The target was a YbaB/EbfC family DNA-binding protein from Nonomuraea deserti.

Target sequence: MAVSEPDAAIGRLESLTGTGESPGGRARAVVSAGGLVEEISLGPRAMRMTSQELTAEVLAAVEGARTDERRKAQQVMSEALGEAIAPDELDPDKVAARLARMLASVEALRPSGQV

Starting antibody Fv, numbered sequentially along each chain: VH: QVQLQESGPGLVKPSETLSLTCTVSGGSISDSLEEWGWIRQPPGKGLEWIGSIDHRGSTEYNPSLKSRVTISVDTSKNQFSLKMNSMTAADTAVYYCAREPEITIRGGLLDDGELFDYWGQGTLVTVSS VL: QSALTQPPSVSGAPGQRVAISCTGSSANIGAGRGVHWYQQLPRTAPKLLIYGNSLRPSGVPDRFSGSQSGTSASLVITGLQPEDEADYFCQSWDSSLKALVFGTGTKVTVL

Predicted complex (target, then binder):
């Protein structure tokens, strides 16, 4: 794996977002790298729901967004590593640690003084 | 910016079906949780909500009109449409299409919903025998 | 009769203050549903003026303000201008009718 591939993959992973919509179409979520929720959107009819219904819709949208982010991260990692990676292997913390270790190994091989 | 434009016949005979189309530009019907509505206004009178539709085809109708109204969406053409059966003189009105924006929570801000932020210019439909 | 009732007309001289009431019920405004206001200039489509009881969209002058108390809402225009002559409608959701409802409308005349 070339040094530029892991560096590019880390940048792509850090800029990824995932989006998801609840099955009923009442809520939508956007998450960033690591599954951090950036945005919750509700349809115009959302305020007619009970608080229990609204909570279920929001949680479903967030889970969908996190699944979408993991799927996109799997694609980035598969392209960078040249191998298929299962979605559950793409825990953001594990991926970040794996990439950090790979980058450290490659950096140790670089000639001194190179930019 | 989003723009809406109504199109369809301006004259309908009694007992026939009204068919109107709203074309959306400057935005996409399929990209968000927005809903798309039809509202009418008899000449010199107030506004009446007819119904709304989302990009998935889920509809909601004013119960007073529900038995004779169908709203549909064609996301590939970025359009939504109104059909209203059994037209009478009482249905003579200007018909508007309009957008209901989604409610977005960003940084703790919550916008209110169930409002119409963009409107078409309206099309007069006359029901005349 | 109507779910949201407004006075048929109000008037004022340029520079004056006018207020438009919107009287609802426990099924709409009284249930905490947001009240929205629209301005309809002659022969034009309605335009959103106030939303969520008191918020102004970009481009709406701050001389327009809205408020809500109990089962009623109010739109206030200060510094009345000739271009404010229009019809004004309130709007909310009504849980009894299961419908979005508009007020009866108020014609504002600038003397």
């Amino acid at each position: 794996m070339a040094v530029s591939e892991p560096d590019a993959a880390i940048g792509r992973l850090e800029s990824l977002t995932g989006t998801g919509e609840s099955p009923g179409g009442r809520a939508r979520a956007v998450v960033s790298a690591g599954g951090l929720v950036e945005e919750i959107s509700l349809g115009p009819r959302a305020m007619r729901m009970t608080s229990q219904e609204l909570t279920a819709e929001v949680l479903a949208a967030v889970e969908g967004a996190r699944t979408d982010e993991r799927r996109k991260a799997q694609q980035v990692m598969s392209e960078a590593l040249g191998e298929a990676i299962a979605p559950d292997e793409l825990d953001p913390d594990k991926v970040a640690a794996r990439l950090a270790r790979m980058l450290a190994s490659v950096e140790a091989l670089r000639p001194s003084g190179q930019v | 910016q989003v723009q809406l434009q109504e199109s369809g016949p301006g004259l309908v005979k009694p007992s026939e079906t009204l068919s109107l189309t709203c074309t959306v530009s400057g935005g996409s019907i399929s990209d968000s949780l927005e809903e798309w509505g039809w509202i009418r206004q008899p000449p010199g009178k107030g506004l009446e909500w007819i119904g709304s539709i989302d990009h998935r085809g889920s509809t909601e109708y004013n119960p007073s009109l529900k038995s004779r109204v169908t709203i549909s969406v064609d996301t590939s053409k970025n359009q939504f449409s109104l059909k209203m059966n059994s037209m009478t003189a009482a249905d003579t009105a200007v018909y508007y299409c309009a957008r209901e924006p989604e409610i977005t929570i960003r940084g703790g801000l919550l916008d209110d919903g169930e409002l119409f932020d963009y409107w078409g210019q309206g099309t007069l439909v006359t029901v005349s025998s | 009769q109507s779910a949201l009732t407004q006075p048929p007309s109000v008037s004022g001289a340029p520079g004056q203050r006018v207020a438009i009431s919107c009287t609802g019920s426990s099924a709409n405004i009284g249930a905490g549903r947001g009240v929205h206001w629209y301005q309809q200039l002659p022969r034009t489509a309605p335009k959103l003026l106030i939303y969520g009881n008191s918020l102004r969209p970009s481009g709406v002058p701050d001389r327009f303000s809205g408020s809500q108390s109990g089962t009623s809402a109010s739109l206030v225009i200060t510094g009345l201008q000739p271009e404010d002559e229009a019809d004004y409608f309130c709007q909310s959701w009504d849980s009894s009718l299961k419908a979005l409802v508009f007020g009866t409308g108020t014609k504002v005349t600038v003397l």

All structures and binding effects described here were predicted by computation, and none was measured.

## Trial 1: VH L33→W

VH L33, in CDR-H1, lay against target E21, A27, R28 and S41 to G43, a patch formed mainly by strands. Relative to the starting design, the first incumbent, L33→W weakened the predicted association with the target. The variant could not be placed reliably, so its contacts were unknown. The indole may have been too bulky for a site that accommodated leucine.

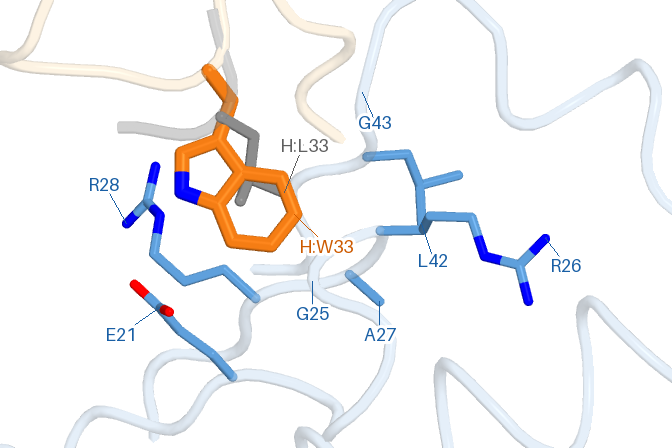
VH L33→W near target E21, A27, R28 and L42, with the old side chain in gray, the new one in orange and target residues in blue. The close-ups each come from a single predicted structure, whose polar contacts are dashed; some don't hold up in repeat predictions, and the text doesn't count them.

## Trial 2: VH E114→D

VH E114, in CDR-H3, formed a salt bridge with R48 on a target helix. Shortening it to aspartate rendered the binder more potent in the prediction, and this variant became the incumbent.

D114 kept the bridge and added a backbone hydrogen bond with target P44. VH E60 gained a salt bridge to target R45, although VH R56 lost its packing against G25 and VH S58 its backbone bond to R45. The shorter acid may have drawn the loop closer to the helix while preserving the charge pair.

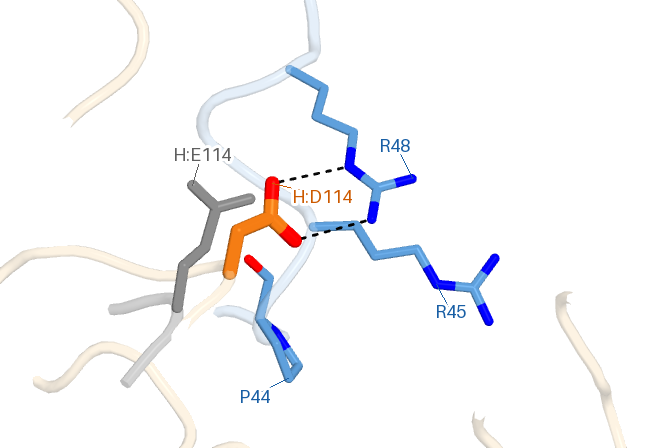
VH E114→D beside target P44, R45 and R48.

## Trial 3: VH S58→D

VH S58, in CDR-H2, only grazed target R45 in the incumbent. When S58→D was examined, the predicted call was essentially no effect on binding, and serine was retained. D58 formed a salt bridge with R45, while VH I105 lost its packing against target L42. Since VH E35 and E60 already paired with R45, another acid probably had little to add.

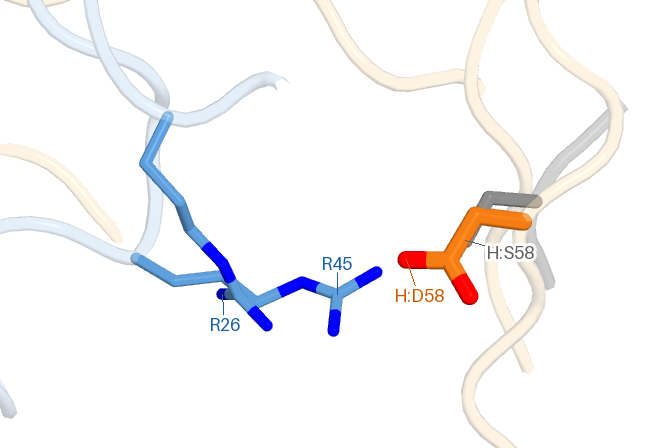
VH S58→D beside target R26 and R45.

## Trial 4: VH L33→N, R56→Y, D112→I and G113→R

Besides L33 on the strand patch, these edits replaced VH R56, which brushed target E21 and the P23 to G25 loop, and CDR-H3 residues D112 and G113, both in marginal contact with target M47. G113 also lay near P44. Assessed against the target, the variant showed a large loss in predicted affinity, and the incumbent stood.

No dependable model of the complex emerged. Asparagine put a polar group in a packing position, and the CDR-H3 edits shifted charge toward positive near an arginine-bearing helix. Either could have contributed, but no edit was isolated.

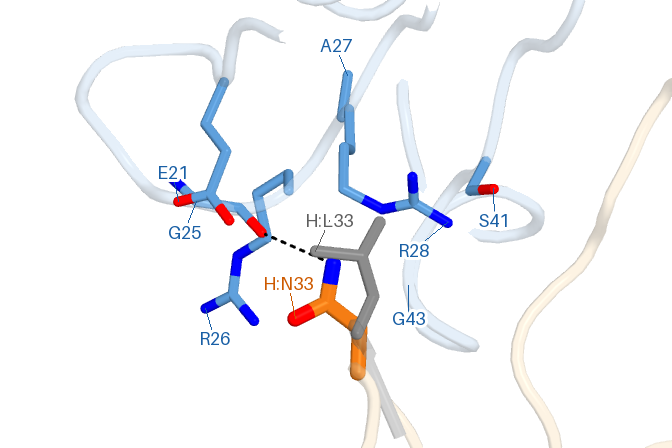
VH L33→N near target E21, A27, R28 and S41.

## Trial 5: VH E34→D, E35→D, H55→Y and VL R33→Y

In CDR-H1, VH E34 skimmed target P44, while E35 rested against P44 and R45 and formed a salt bridge with the latter. VH H55 lightly touched target E21, and VL R33, in CDR-L1, hydrogen-bonded to the backbone of target M47. Given these edits, predicted binding rose, and all four were carried forward.

D34 remained peripheral, and D35 kept the bridge and the P44 contact. VH Y55 hydrogen-bonded to E21, and VL Y33 lay against target R48. The R56 and S58 contacts lost in trial 2 returned, whereas VH L33 no longer packed against E21. Replacing an arginine near R48 with a ring plausibly traded repulsion for packing, and Y55 offered E21 a hydroxyl, but the credit belonged to the set.

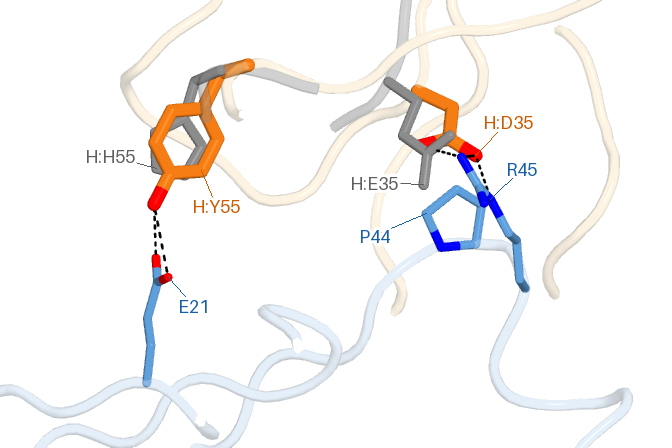
VH E35→D and H55→Y with target E21, P44 and R45.

## Trial 6: VH S32→A, Y55→W, E100→G and I105→F

VH S32 sat at the fringe of target R28, and Y55 bonded to E21. In CDR-H3, E100 and I105 rested against target P44 and I40, respectively. Introduced together, the edits were a setback for predicted binding and were discarded.

A32 stayed marginal, W55 lost the hydrogen bond, and G100 retained only slight contact with P44. F105 reached L42 as well as I40, and VH D35 gained packing against R45. The losses at E21 and P44 may have outweighed these additions.

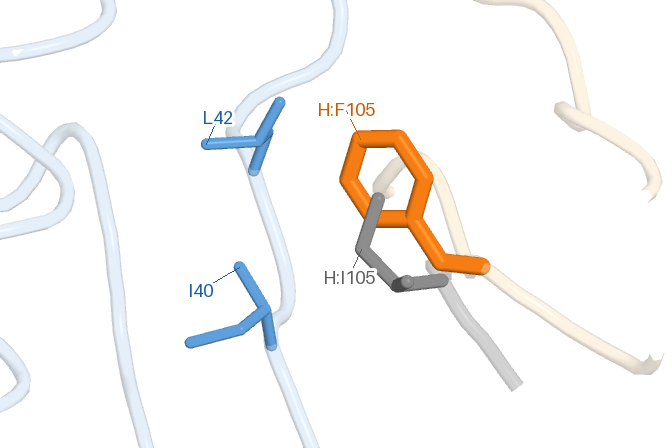
VH I105→F beside target I40 and L42.

## Trial 7: VH T104→I

VH T104, in CDR-H3, had no persistent target contact in the incumbent. Relative to that design, T104→I did not appreciably alter the predicted association and was not adopted. I104 leaned on target E39, and VH R106 gained a salt bridge to the same residue. Isoleucine preserves threonine's β-branching, which may explain the tolerance, but the added contacts brought no evident benefit.

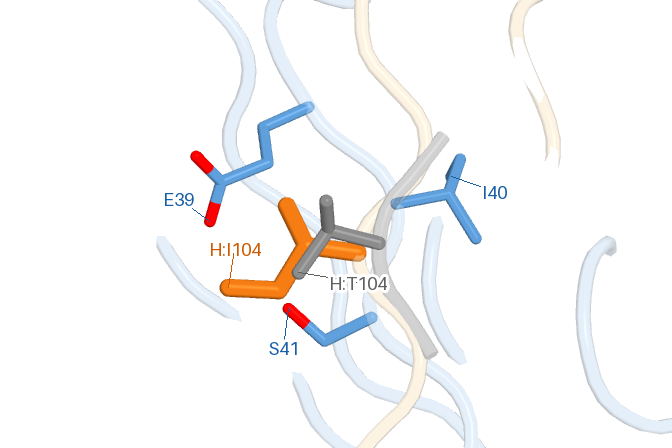
VH T104→I beside target E39, I40 and S41.

## Trial 8: VH L33→F

VH L33 now nestled against target A27, R28 and S41 to G43. Phenylalanine here rendered the binder less potent in the prediction, so leucine stayed.

F33 kept those contacts and extended to E21, G25 and R26, and the bridge between VH R106 and target E39 appeared again. However, VH R56 lost its bond to the P23 backbone and its packing against G25. The ring seemed to crowd its neighbour's hold on the target loop.

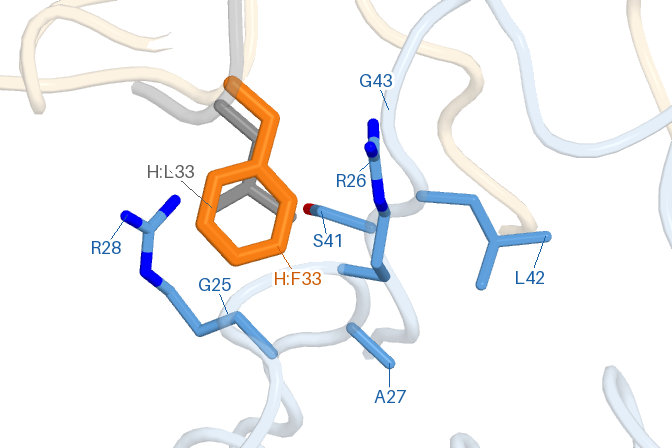
VH L33→F among target G25 to R28 and S41 to G43.

## Trial 9: VH Y55→F, I103→Q, T104→S and I105→M

VH Y55 bonded to target E21. In CDR-H3, I103 paired backbones with target L42 and lay against L42 and M47, T104 had no lasting contact, and I105 touched I40. For this combination, the predicted call was reduced binding, and the incumbent was kept.

F55, lacking the hydroxyl, lost the E21 bond. Q103 preserved the backbone pairing but not the hydrophobic packing. S104 hydrogen-bonded to E39, M105 kept the I40 contact and bonded to its backbone, and VH R56 switched its backbone partner from P23 to G25. As in trial 6, a predicted decline accompanied removal of Y55, though neither trial isolated that edit.

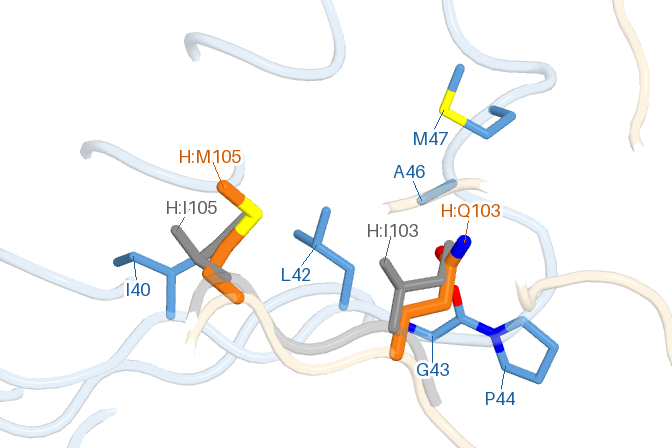
VH I103→Q and I105→M near target I40, L42 and M47.

## Trial 10: VH L33→Y

This edit placed tyrosine where VH L33 met target A27, R28 and S41 to G43. The variant showed a loss in predicted affinity and was set aside.

Y33 hydrogen-bonded to E21 and the A27 backbone and spread over G25 and R26, while VH T104 gained contact with E39. Yet Y33 gave up packing against S41, and VH R56 again lost its bond to P23. With tryptophan, phenylalanine and tyrosine each predicted to bind less well than leucine, the site appeared too confined for an aromatic ring.

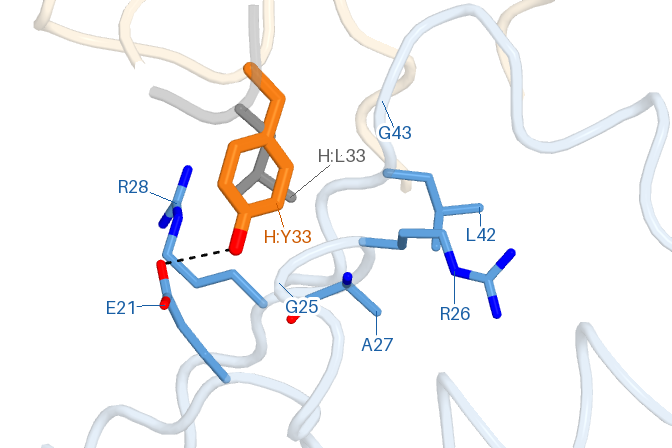
VH L33→Y among target E21, G25 to R28, L42 and G43.

## Trial 11: VH L115→G

VH L115, in CDR-H3, made no sustained contact with the target. With its side chain removed, predicted binding rose, and L115→G entered the incumbent.

G115 made no sustained contact either, but the interface rearranged. VH D54 gained a salt bridge to target R26, R56 a bond to the S22 backbone, and D35 packing against R45. Meanwhile, VH I105 lost its packing against I40, and D114 lost its bonds to both P44 and R48. Glycine may have let CDR-H3 relax and the other loops seat better, although the contacts alone did not explain the net gain.

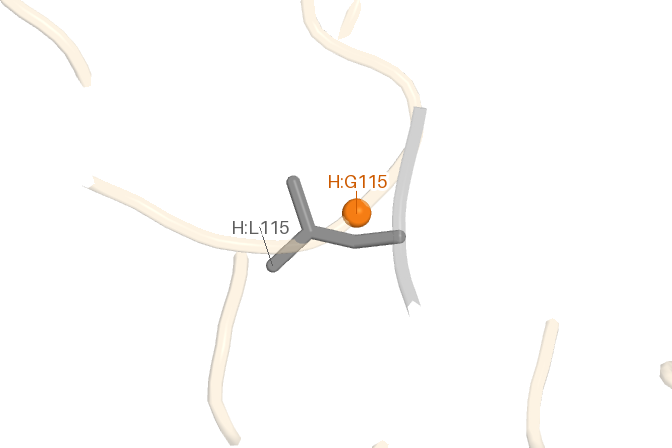
VH L115→G, with the previous binder superimposed on the new pose and no target residue near enough to be drawn.

## Trial 12: VH I103→V

VH I103 paired backbones with target L42 and rested against M47. Introduced into the incumbent, I103→V was a roughly neutral change for predicted binding and was not carried forward. V103 kept the backbone bond but lost the M47 packing, suggesting that main-chain pairing mattered more here than the extra carbon.

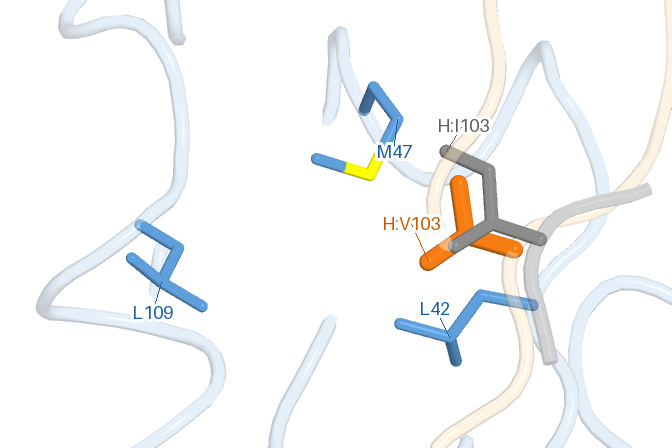
VH I103→V near target L42, M47 and L109.

## Trial 13: VH R56→K, T59→S, E102→V and L110→D

VH R56 formed a salt bridge with target E21, bonded to the S22 and P23 backbones and lay against G25. The backbone of VH T59 bonded to target R45. In CDR-H3, E102 skirted target R28, S41, L42 and P44, while L110 had no stable contact. Relative to the incumbent, these edits weakened the predicted association, and none was kept.

K56 retained only the salt bridge, S59 lost the R45 bond, and D110 stayed clear of the target. V102 settled against S41 and L42, and VH R106 against E39, while VH L33 left S41 to G43 and reached G25. Lysine cannot reproduce arginine's spread of hydrogen bonds, and valine may have displaced L33, but these effects could not be separated.

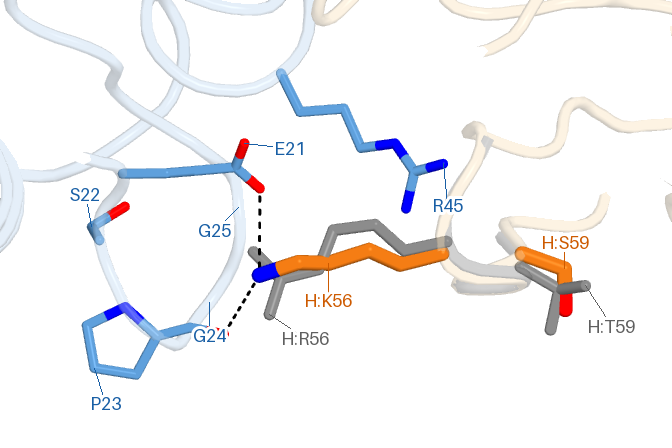
VH R56→K and T59→S with target E21 to G25 and R45.

## Trial 14: VH T104→I

The edit from trial 7 was repeated in the current incumbent, where VH T104 lay against target E39 and hydrogen-bonded to S41. It rendered the binder neither clearly more nor clearly less potent in the prediction, and threonine remained. I104 kept the E39 contact without the S41 bond, and VH R56 lost its bond to S22. Neither bond appeared essential.

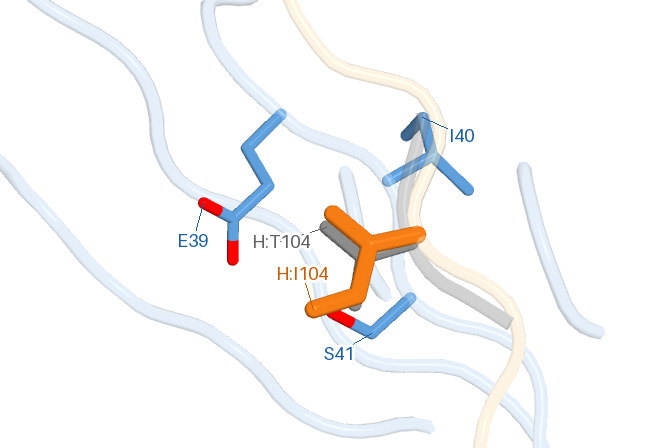
VH T104→I alongside target E39, I40 and S41.

## The resulting design and the target's preferences

The best design overall came from trial 11 and carried VH E34→D, E35→D, H55→Y, E114→D and L115→G, together with VL R33→Y. It was predicted to bind far better than the starting design, with a confidently modelled interface.

Final sequence: VH: QVQLQESGPGLVKPSETLSLTCTVSGGSISDSLDDWGWIRQPPGKGLEWIGSIDYRGSTEYNPSLKSRVTISVDTSKNQFSLKMNSMTAADTAVYYCAREPEITIRGGLLDDGDGFDYWGQGTLVTVSS VL: QSALTQPPSVSGAPGQRVAISCTGSSANIGAGYGVHWYQQLPRTAPKLLIYGNSLRPSGVPDRFSGSQSGTSASLVITGLQPEDEADYFCQSWDSSLKALVFGTGTKVTVL

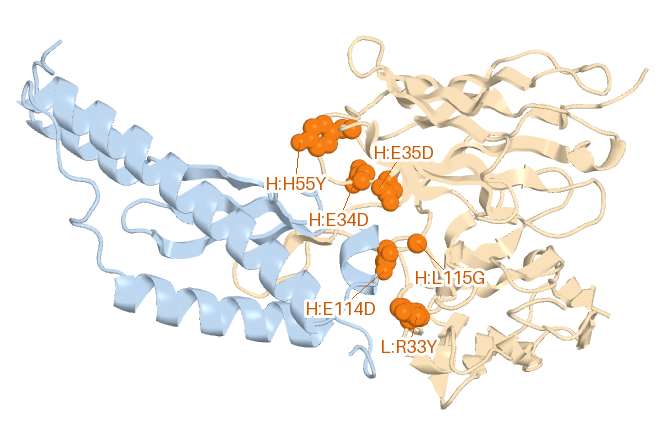
The final complex, with the target in pale blue, the binder in pale orange and side chains that differ from the start as orange spheres.

The predictions favored a binder that met the target's arginines with acids and aromatic rings: VH D35 at R45, D54 at R26 and E60 at R48, with VL Y33 and W93 also against R48. Target E21 was served by the hydroxyl of VH Y55 and the charge of R56, which also held the adjoining loop. VH E100 covered P44, and R106 paired with E39. Along the target strand, VH 103 and 105 bonded through their backbones to L42 and I40, with isoleucine or valine acceptable at 103 and threonine or isoleucine at 104. In CDR-H3, the predictions also preferred aspartate at 114 and glycine at 115, although neither held a steady target contact in the final model.

The clearest thing to avoid was an aromatic ring at VH 33, where the predictions favored compact, aliphatic leucine. Replacing Y55 or R56 also looked unfavorable, though only in combined edits, and a further acid at VH 58 offered no predicted gain. Added contacts were a poor guide unless the neighbouring interactions were also taken into account.